An antibody Fv against a Parabacteroides anti-sigma factor antagonist

The surface our antibody covers is a largely helical face of an anti-sigma factor antagonist from Parabacteroides, where hydrophobic side chains lie among arginines, lysines and glutamates. Every structure and outcome we discuss is computed, and none has been tested at the bench.

Here is the target: MEVVIDQKGEETVIKIKGRLDTNTARECEEKVLPVWENPGVKVCVDCSDLEYVSSAGLRLFLILQKMTTAKKGSLRLIGMRNVVRETFSLTGFNALFKIEDVK

And here is the starting Fv: VH: EVQLVQSGAEVKKPGASVKVSCKASGYTSTPIPMHWVRQAPGQGLEWIGYINPDSGGTTYARKFQGRVTMTADTSTSTVYMELSSLRSEDTAVYYCARRFSLIEFDFVYWGQGTLVTVSS VL: DVQVTQSPSSLSASVGDRVTITCRSSQSVDPDGNYGTLSWYLHKPGKAPQLLIYEISNRESGVPDRFSGSGSGTDFTLTISSLQPEDFATYYCQQSDDDTSTFGQGTKVEIK

In silico complex, binder last:
């Protein structure tokens, strides 16, 4: 699992590569938490190289949404692959997040 | 390794207040909430609440609402729990406790405990 | 408020005995672990509580395999398959979510 964080204009882009399971979700959390240091943060999570999400990975996304709300920012997810999109659908997460195509 | 070190034992009279500290070490920067749990003699573990050290945001168990105040000093990685209007029933060992991460729900890191004795 | 009730409150047992402790919560635990969980702790006098079982059935690192957790919904069980001298302690279940945590009243396991 690899995480790359870039500032692109007003938006912070977090790219997650590989698998989010119990151990890698913990590693990802530690690396991305600083992004929510400031109020009003605009975050885009690029899921185009995200291959798999466990229950721990799903909970990571819930934490990111909760932090975004607390900081009065915005969060959108892009590039989600079919296997991850199905996981979000089966758990009802589709309704909780702004999920967009990369286009 | 994460370590939580608490302030020493205290003896207080009824009606006083007590302020217990918990200093975290063994990690660089982690805005993980610090929880407080107590155990009175002959009683079970009782959750008191938590403080988010980043925002200062707190959540208290209903039983303690109005009597407990938690604060944080991020420059020293220390959190404080103050319990006011002490009664003999508040005699207990007070623990600070922390989850591994925001993802987890469980307390894996515990302070050594602080005995607070409330007696006349 | 979530209420968590353990049974029994205490028990006497011998080394080698199988011990079963039950935990009942007033609120159902999310089976996926996204919004909350149930865990078990061991507590000995003079020491901090120690996490034994997290997410219903997973042993924490360093916890012997004689400890196992099971259950779903509102009903959960901690089992010690063969009690050892170091296992005489008080055991707690805990239901947690993002905002709150509730411990059961505890089960004291004493030497017979």
């Amino acid at each position: 699992m690899e995480v790359v964080i870039d500032q692109k204009g007003e938006e912070t882009v977090i790219k997650i590569k590989g698998r989010l399971d119990t151990n890698t979700a913990r590693e990802c959390e530690e690396k991305v938490l600083p992004v929510w240091e400031n109020p009003g943060v605009k975050v885009c999570v690029d899921c185009s190289d995200l291959e798999y999400v466990s229950s721990a990975g799903l909970r990571l996304f819930l934490i990111l949404q909760k932090m975004t709300t607390a900081k009065k920012g915005s969060l959108r997810l892009i590039g989600m692959r079919n296997v991850v999109r199905e996981t979000f659908s089966l758990t009802g997460f589709n309704a909780l997040f702004k999920i967009e195509d990369v286009k | 390794e994460v370590q939580l070190v608490q302030s020493g034992a205290e003896v207080k009279k009824p009606g006083a207040s007590v302020k217990v500290s918990c200093k975290a070490s063994g990690y660089t920067s982690t805005p993980i909430p610090m929880h407080w749990v107590r155990q009175a003699p002959g009683q079970g573990l009782e959750w008191i609440g938590y403080i988010n050290p980043d925002s200062g945001g707190t959540t208290y168990a209903r039983k303690f609402q109005g009597r407990v105040t938690m604060t944080a000093d991020t420059s020293t990685s220390t959190v404080y729990m103050e319990l006011s209007s002490l009664r003999s029933e508040d005699t207990a060992v007070y623990y600070c406790a922390r989850r591994f991460s925001l993802i987890e729900f469980d307390f894996v890191y515990w302070g050594q405990g602080t005995l607070v004795t409330v007696s006349s | 408020d979530v209420q968590v009730t353990q049974s029994p409150s205490s028990l006497s047992a011998s080394v080698g005995d199988r011990v079963t402790i039950t935990c009942r919560s007033s609120q159902s635990v999310d089976p996926d672990g996204n919004y909350g969980t149930l865990s078990w702790y061991l507590h000995k006098p003079g020491k901090a509580p120690q996490l034994l079982i997290y997410e219903i059935s997973n042993r924490e690192s360093g916890v012997p395999d004689r400890f196992s957790g099971s259950g779903s919904g509102t009903d959960f069980t901690l089992t010690i398959s063969s009690l050892q001298p170091e296992d005489f302690a008080t055991y707690y279940c805990q239901q947690s979510d993002d905002d709150t945590s509730t411990f059961g009243q505890g089960t004291k396991v004493e030497i017979k």

HC and LC mark the binder's heavy and light chains, and unmarked residues belong to the target. Numbering is sequential along each chain. We compare each mutant with the reference, the best design so far.

Consider first HC p.Ile103Glu/LC p.Asp98Trp. HC Ile103, in CDR-H3, rests against Ala25, Glu29, Arg59 and Leu60, with backbone hydrogen bonds to Glu29 and Arg59. LC Asp98, in CDR-L3, forms salt bridges with Arg59 and Lys66. Predicted affinity is sharply lowered, and no reliable pose emerges. Burying a charge or losing the bridges could each be responsible.

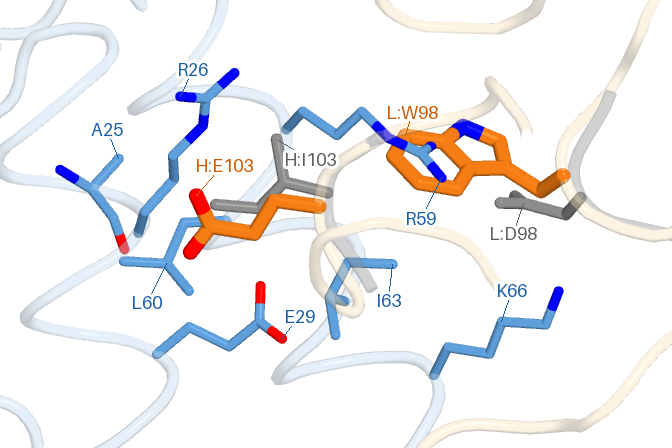
HC p.Ile103Glu/LC p.Asp98Trp is overlaid on the reference pose near Glu29, Arg59 and Lys66, with old side chains gray, new ones orange and target residues blue. These views use one predicted model apiece and draw its polar contacts as dashes; only those that persist from model to model count as bonds in the text.

Next is LC p.Asn34Ile, in CDR-L1, where the asparagine makes only a backbone hydrogen bond to Arg59. Computationally, this mutant binds far more favorably, and it becomes the reference. Isoleucine keeps that bond and adds contact with Ser55, Leu58 and Phe93, a mostly nonpolar patch that probably suits hydrocarbon better than an amide.

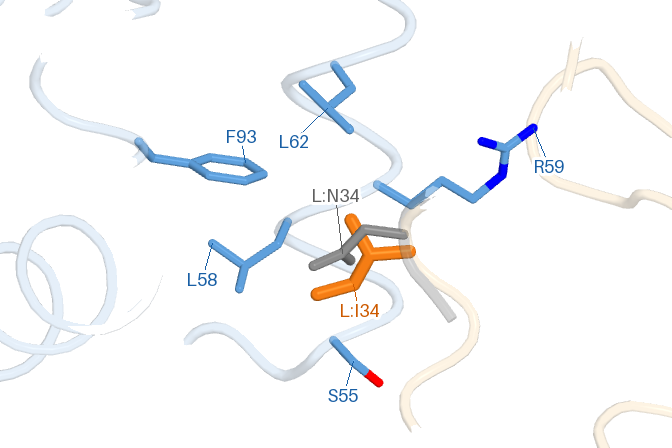
LC p.Asn34Ile is shown with Ser55, Leu58, Arg59 and Phe93.

LC p.Ile34Ser/p.Asp99Trp replaces that isoleucine along with a CDR-L3 aspartate that has no lasting target contact. This mutant should bind far less avidly than the reference. Its placement is uncertain. Serine plausibly gives up the nonpolar patch, though the bulky tryptophan may also interfere.

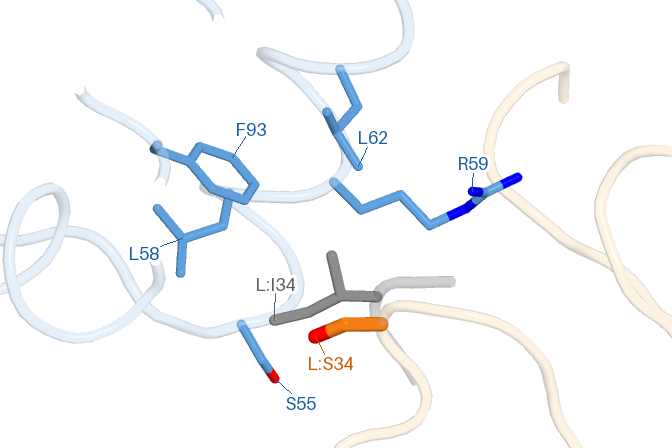
LC p.Ile34Ser is overlaid on the reference pose near Leu58 and Phe93.

In CDR-H2, HC p.Asp54Ala removes a carboxylate that pairs with Lys71. Think of it as a large downgrade to predicted binding. The complex has no convincing arrangement, which suggests that this salt bridge helps anchor the antibody.

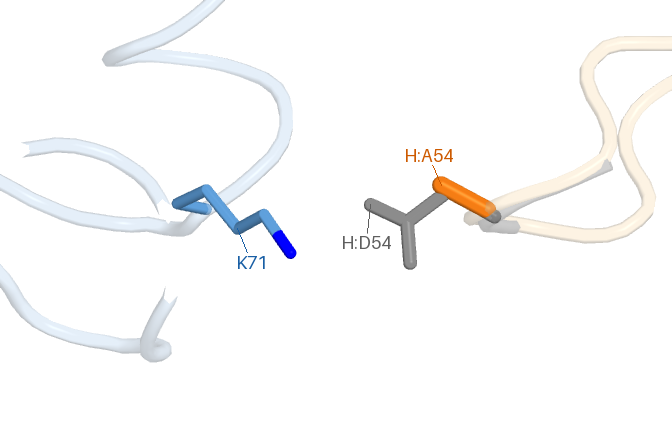
HC p.Asp54Ala appears beside Lys71 in the reference pose.

Back in CDR-H3, HC p.Ser101Thr/p.Ile103Val alters a serine hydrogen-bonded to Glu29 and the isoleucine lying against Ala25 and Leu60. In the prediction, the pair seems to strongly disfavor complex formation. The binder shifts, threonine finds no steady partner, valine keeps only the backbone bond to Arg59, and LC Asp98 loses Lys66. Even conservative mutations can apparently upset a close fit, although we cannot separate these two.

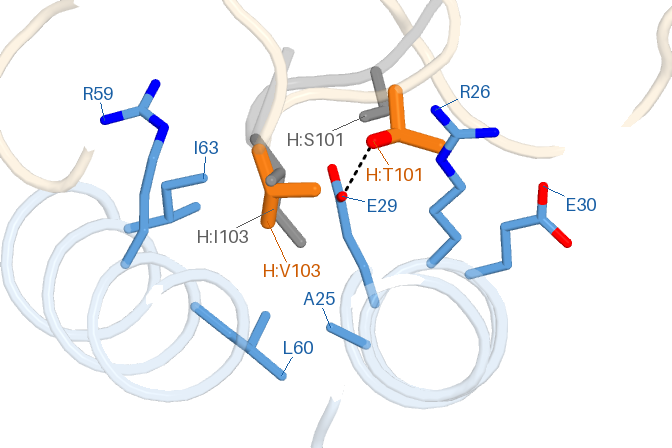
HC p.Ser101Thr/p.Ile103Val is shown with Ala25, Glu29, Arg59 and Leu60.

LC p.Ile34Gly/p.Gly36Ile takes the isoleucine off Ser55, Leu58 and Phe93 and puts one at a CDR-L1 position without steady contact. Judged against the reference, its modelled hold is much looser. The new glycine only grazes the target, and the new isoleucine engages nothing consistently. Contacts rearrange elsewhere: LC Tyr35 reaches Phe93, for example, while HC Leu102 and LC Asp32 lose backbone bonds to Arg59 and Ser55, respectively. Hydrophobic bulk presumably needs precise placement.

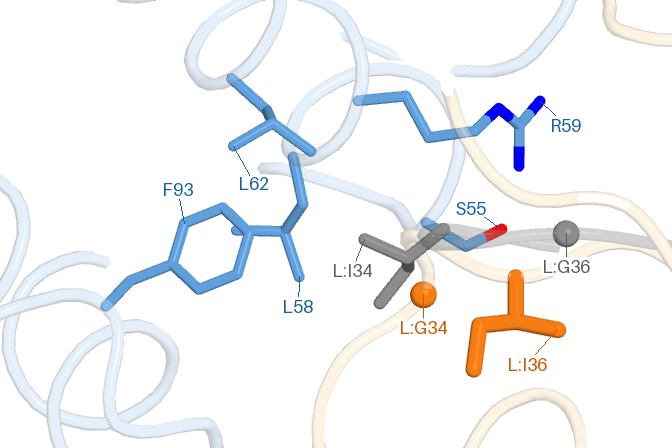
LC p.Ile34Gly/p.Gly36Ile is shown with Ser55, Leu58 and Phe93.

Now consider HC p.Ile103Gln, which changes only the residue against Ala25, Glu29, Arg59 and Leu60. Computed affinity is greatly lowered, with no dependable pose. Glutamine is neutral, so this site appears to reject a longer, polar side chain even without a charge.

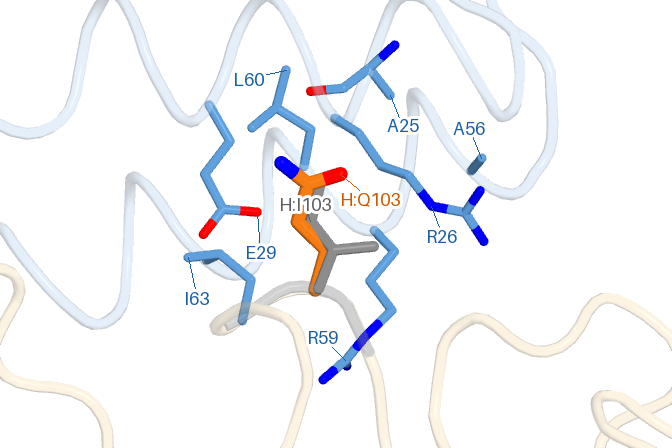
HC p.Ile103Gln is overlaid on the reference pose near Ala25, Arg59 and Leu60.

We move to CDR-H1 with HC p.Pro31Leu, where the proline has no consistent target contact. Computationally, this mutant compares favorably with the reference and takes its place. Leucine reaches Leu33 and Trp36, probably burying additional hydrophobic surface.

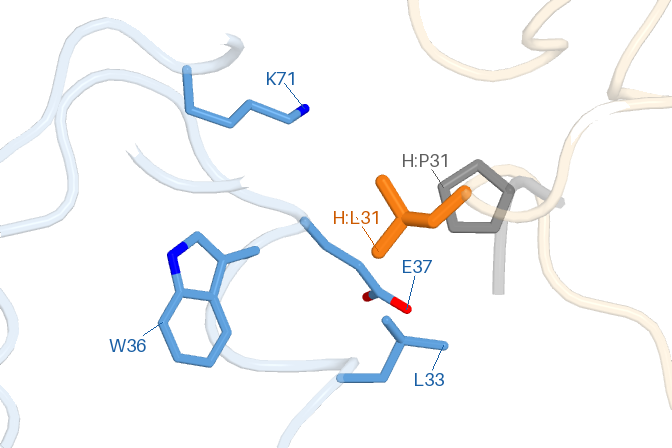
HC p.Pro31Leu is shown with Leu33 and Trp36.

HC p.Phe100Gln/p.Ser101Gly changes two CDR-H3 neighbors. The phenylalanine touches Arg26 in the starting design but has no steady partner by now, and the serine bonds to Glu29. This mutant is expected to bind more avidly, so both mutations carry forward. Glutamine lies against Arg26, glycine brushes Arg26 and Glu29, and HC Ile32 gains contact with Leu33, although HC Glu104 approaches the like-charged Glu29. The new packing may outweigh the lost hydrogen bond, but neither mutation can be credited alone.

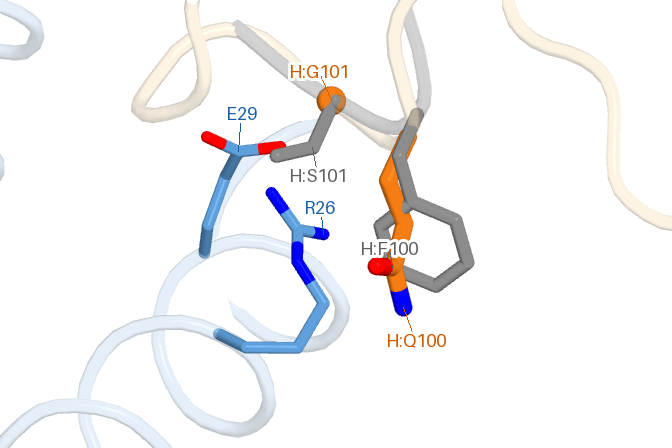
HC p.Phe100Gln/p.Ser101Gly is shown with Arg26 and Glu29.

HC p.Gly101Asp then puts a carboxylate where that glycine skims Arg26 and Glu29. Think of this as a major downgrade in the model, leaving no trustworthy pose. Repulsion from Glu29, crowding or lost backbone freedom could explain it.

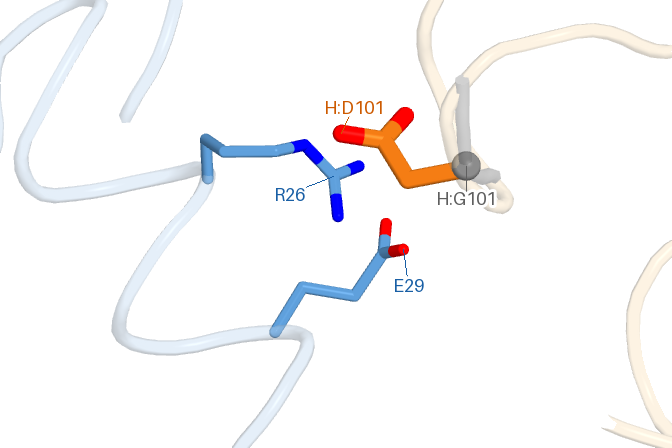
HC p.Gly101Asp appears beside Arg26 and Glu29 in the reference pose.

With HC p.Ile103Asn we return to the isoleucine, now nestled against Ala25, Arg26, Arg59 and Leu60. The mutation seems to weigh heavily against complex formation, and the prediction settles on no clear pose. Asparagine is similar in size, so polarity and shape are the likely problems.

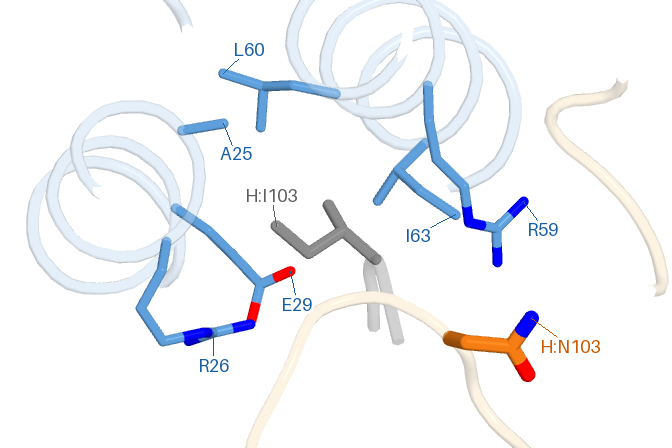
HC p.Ile103Asn is overlaid on the reference pose near Ala25, Arg26 and Leu60.

HC p.Ser29Met lengthens a CDR-H1 residue that only just reaches Leu33. Judged against the reference, its predicted grip is far looser, and its position is unresolved. So faint a contact does not explain the loss; perhaps the loop cannot accommodate methionine.

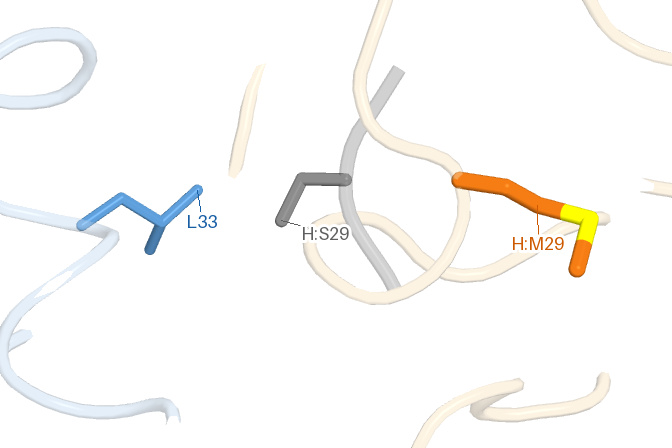
HC p.Ser29Met appears beside Leu33 in the reference pose.

Consider HC p.Leu31Ile, which swaps the leucine on Leu33 and Trp36 for its isomer. Predicted affinity is lowered. Isoleucine keeps Leu33 but misses Trp36, probably because it branches closer to the backbone.

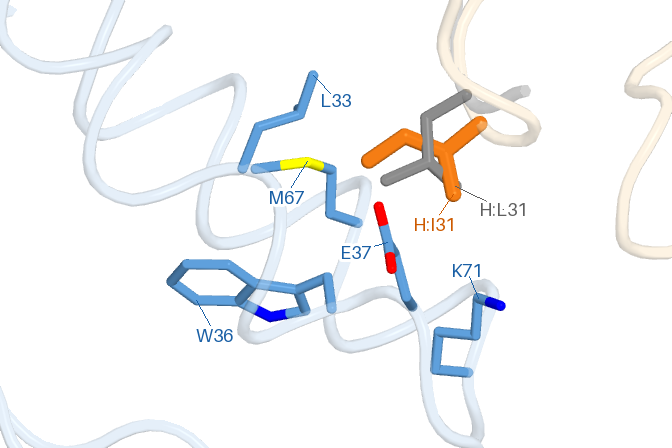
HC p.Leu31Ile is shown with Leu33 and Trp36.

HC p.Ile103Trp brings a large aromatic ring to the isoleucine's seat among Ala25, Arg26, Arg59 and Leu60. Computationally, it binds much less favorably than the reference, with no credible pose. Hydrophobicity alone appears insufficient, and the ring is probably too big.

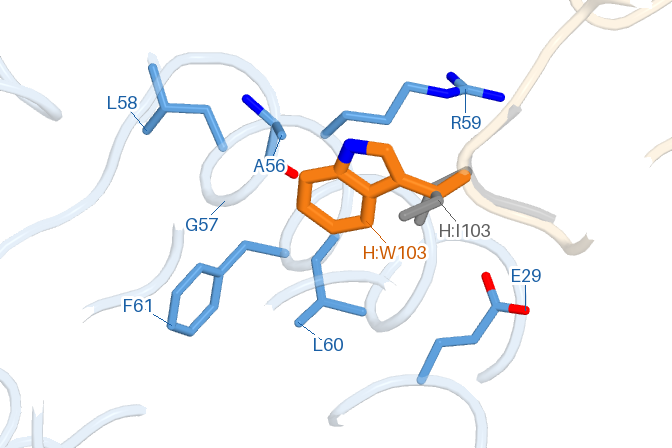
HC p.Ile103Trp is overlaid on the reference pose near Glu29, Arg59 and Leu60.

HC p.Ser29Gly removes the side chain from the serine that grazes Leu33. By prediction, this mutant should bind far less avidly. The antibody adopts a different pose, in which glycine makes no lasting contact. Since enlarging and removing this side chain both cost so much, serine may support the loop's shape.

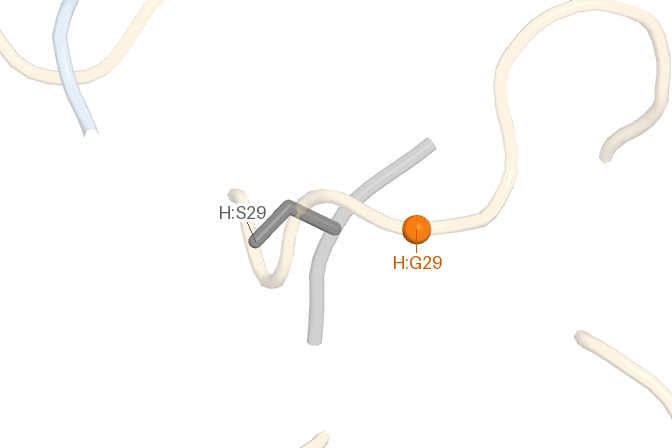
HC p.Ser29Gly is shown with the reference binder laid onto the mutant's pose.

HC p.Gly101Pro constrains the backbone where glycine lightly meets Arg26 and Glu29. Think of it as a steep downgrade to computed binding. The antibody sits differently, with proline against Phe93. As with aspartate, the loop may lack the room or flexibility to keep its former fit.

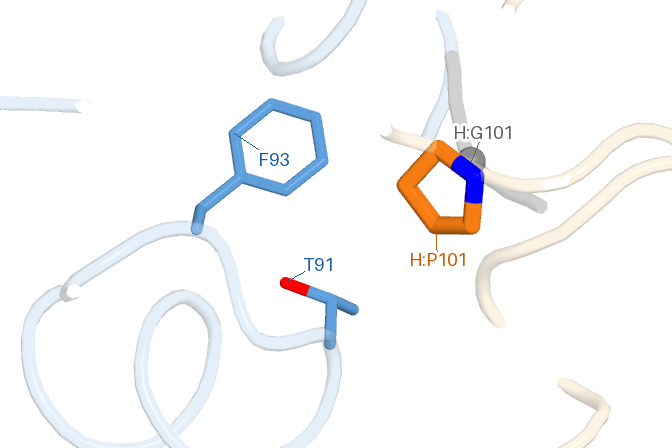
HC p.Gly101Pro is shown near Thr91 and Phe93, with the reference binder laid onto the mutant's pose.

HC p.Tyr27His replaces a CDR-H1 tyrosine that leans on Glu30. It seems to leave predicted complex formation about the same, and the reference stays. Histidine makes no steady contact, suggesting that touching Glu30 contributes little.

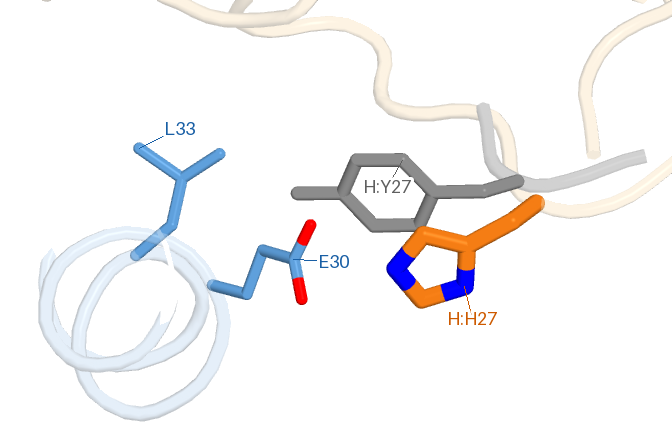
HC p.Tyr27His is shown with Glu30 and Leu33.

The best design overall therefore carries HC p.Pro31Leu/p.Phe100Gln/p.Ser101Gly and LC p.Asn34Ile, and it is predicted to bind far better than the start.

Its sequence is: VH: EVQLVQSGAEVKKPGASVKVSCKASGYTSTLIPMHWVRQAPGQGLEWIGYINPDSGGTTYARKFQGRVTMTADTSTSTVYMELSSLRSEDTAVYYCARRQGLIEFDFVYWGQGTLVTVSS VL: DVQVTQSPSSLSASVGDRVTITCRSSQSVDPDGIYGTLSWYLHKPGKAPQLLIYEISNRESGVPDRFSGSGSGTDFTLTISSLQPEDFATYYCQQSDDDTSTFGQGTKVEIK

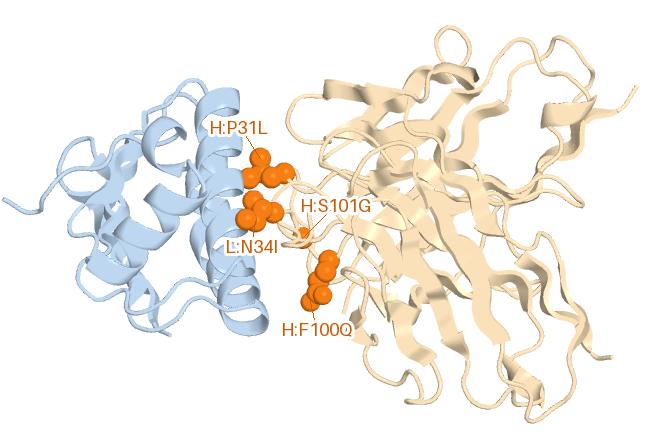
The whole final complex shows the target in pale blue, the binder in pale orange and the side chains that differ from the start as orange spheres.

So what does this target want? The predictions favor well-fitted aliphatic side chains at three places: HC Ile103 against Ala25, Arg59 and Leu60, LC Ile34 against Leu58 and Phe93, and HC Leu31 across Leu33 and Trp36. They also favor an acid at HC 54, facing Lys71. The best model retains salt bridges from LC Asp98 to Arg59 and Lys66 and from HC Glu104 to Arg26, along with packing by HC Leu102, HC Phe105 and LC Tyr35, though no mutant isolates their contributions.

Around these contacts, the predictions favor serine at HC 29 and the pairing of HC Gln100 with HC Gly101. They argue against polar or oversized residues at HC 103, aspartate or proline at HC 101, and small or polar residues at LC 34. On this surface, a side chain seems to need the fitting shape as much as the fitting chemistry.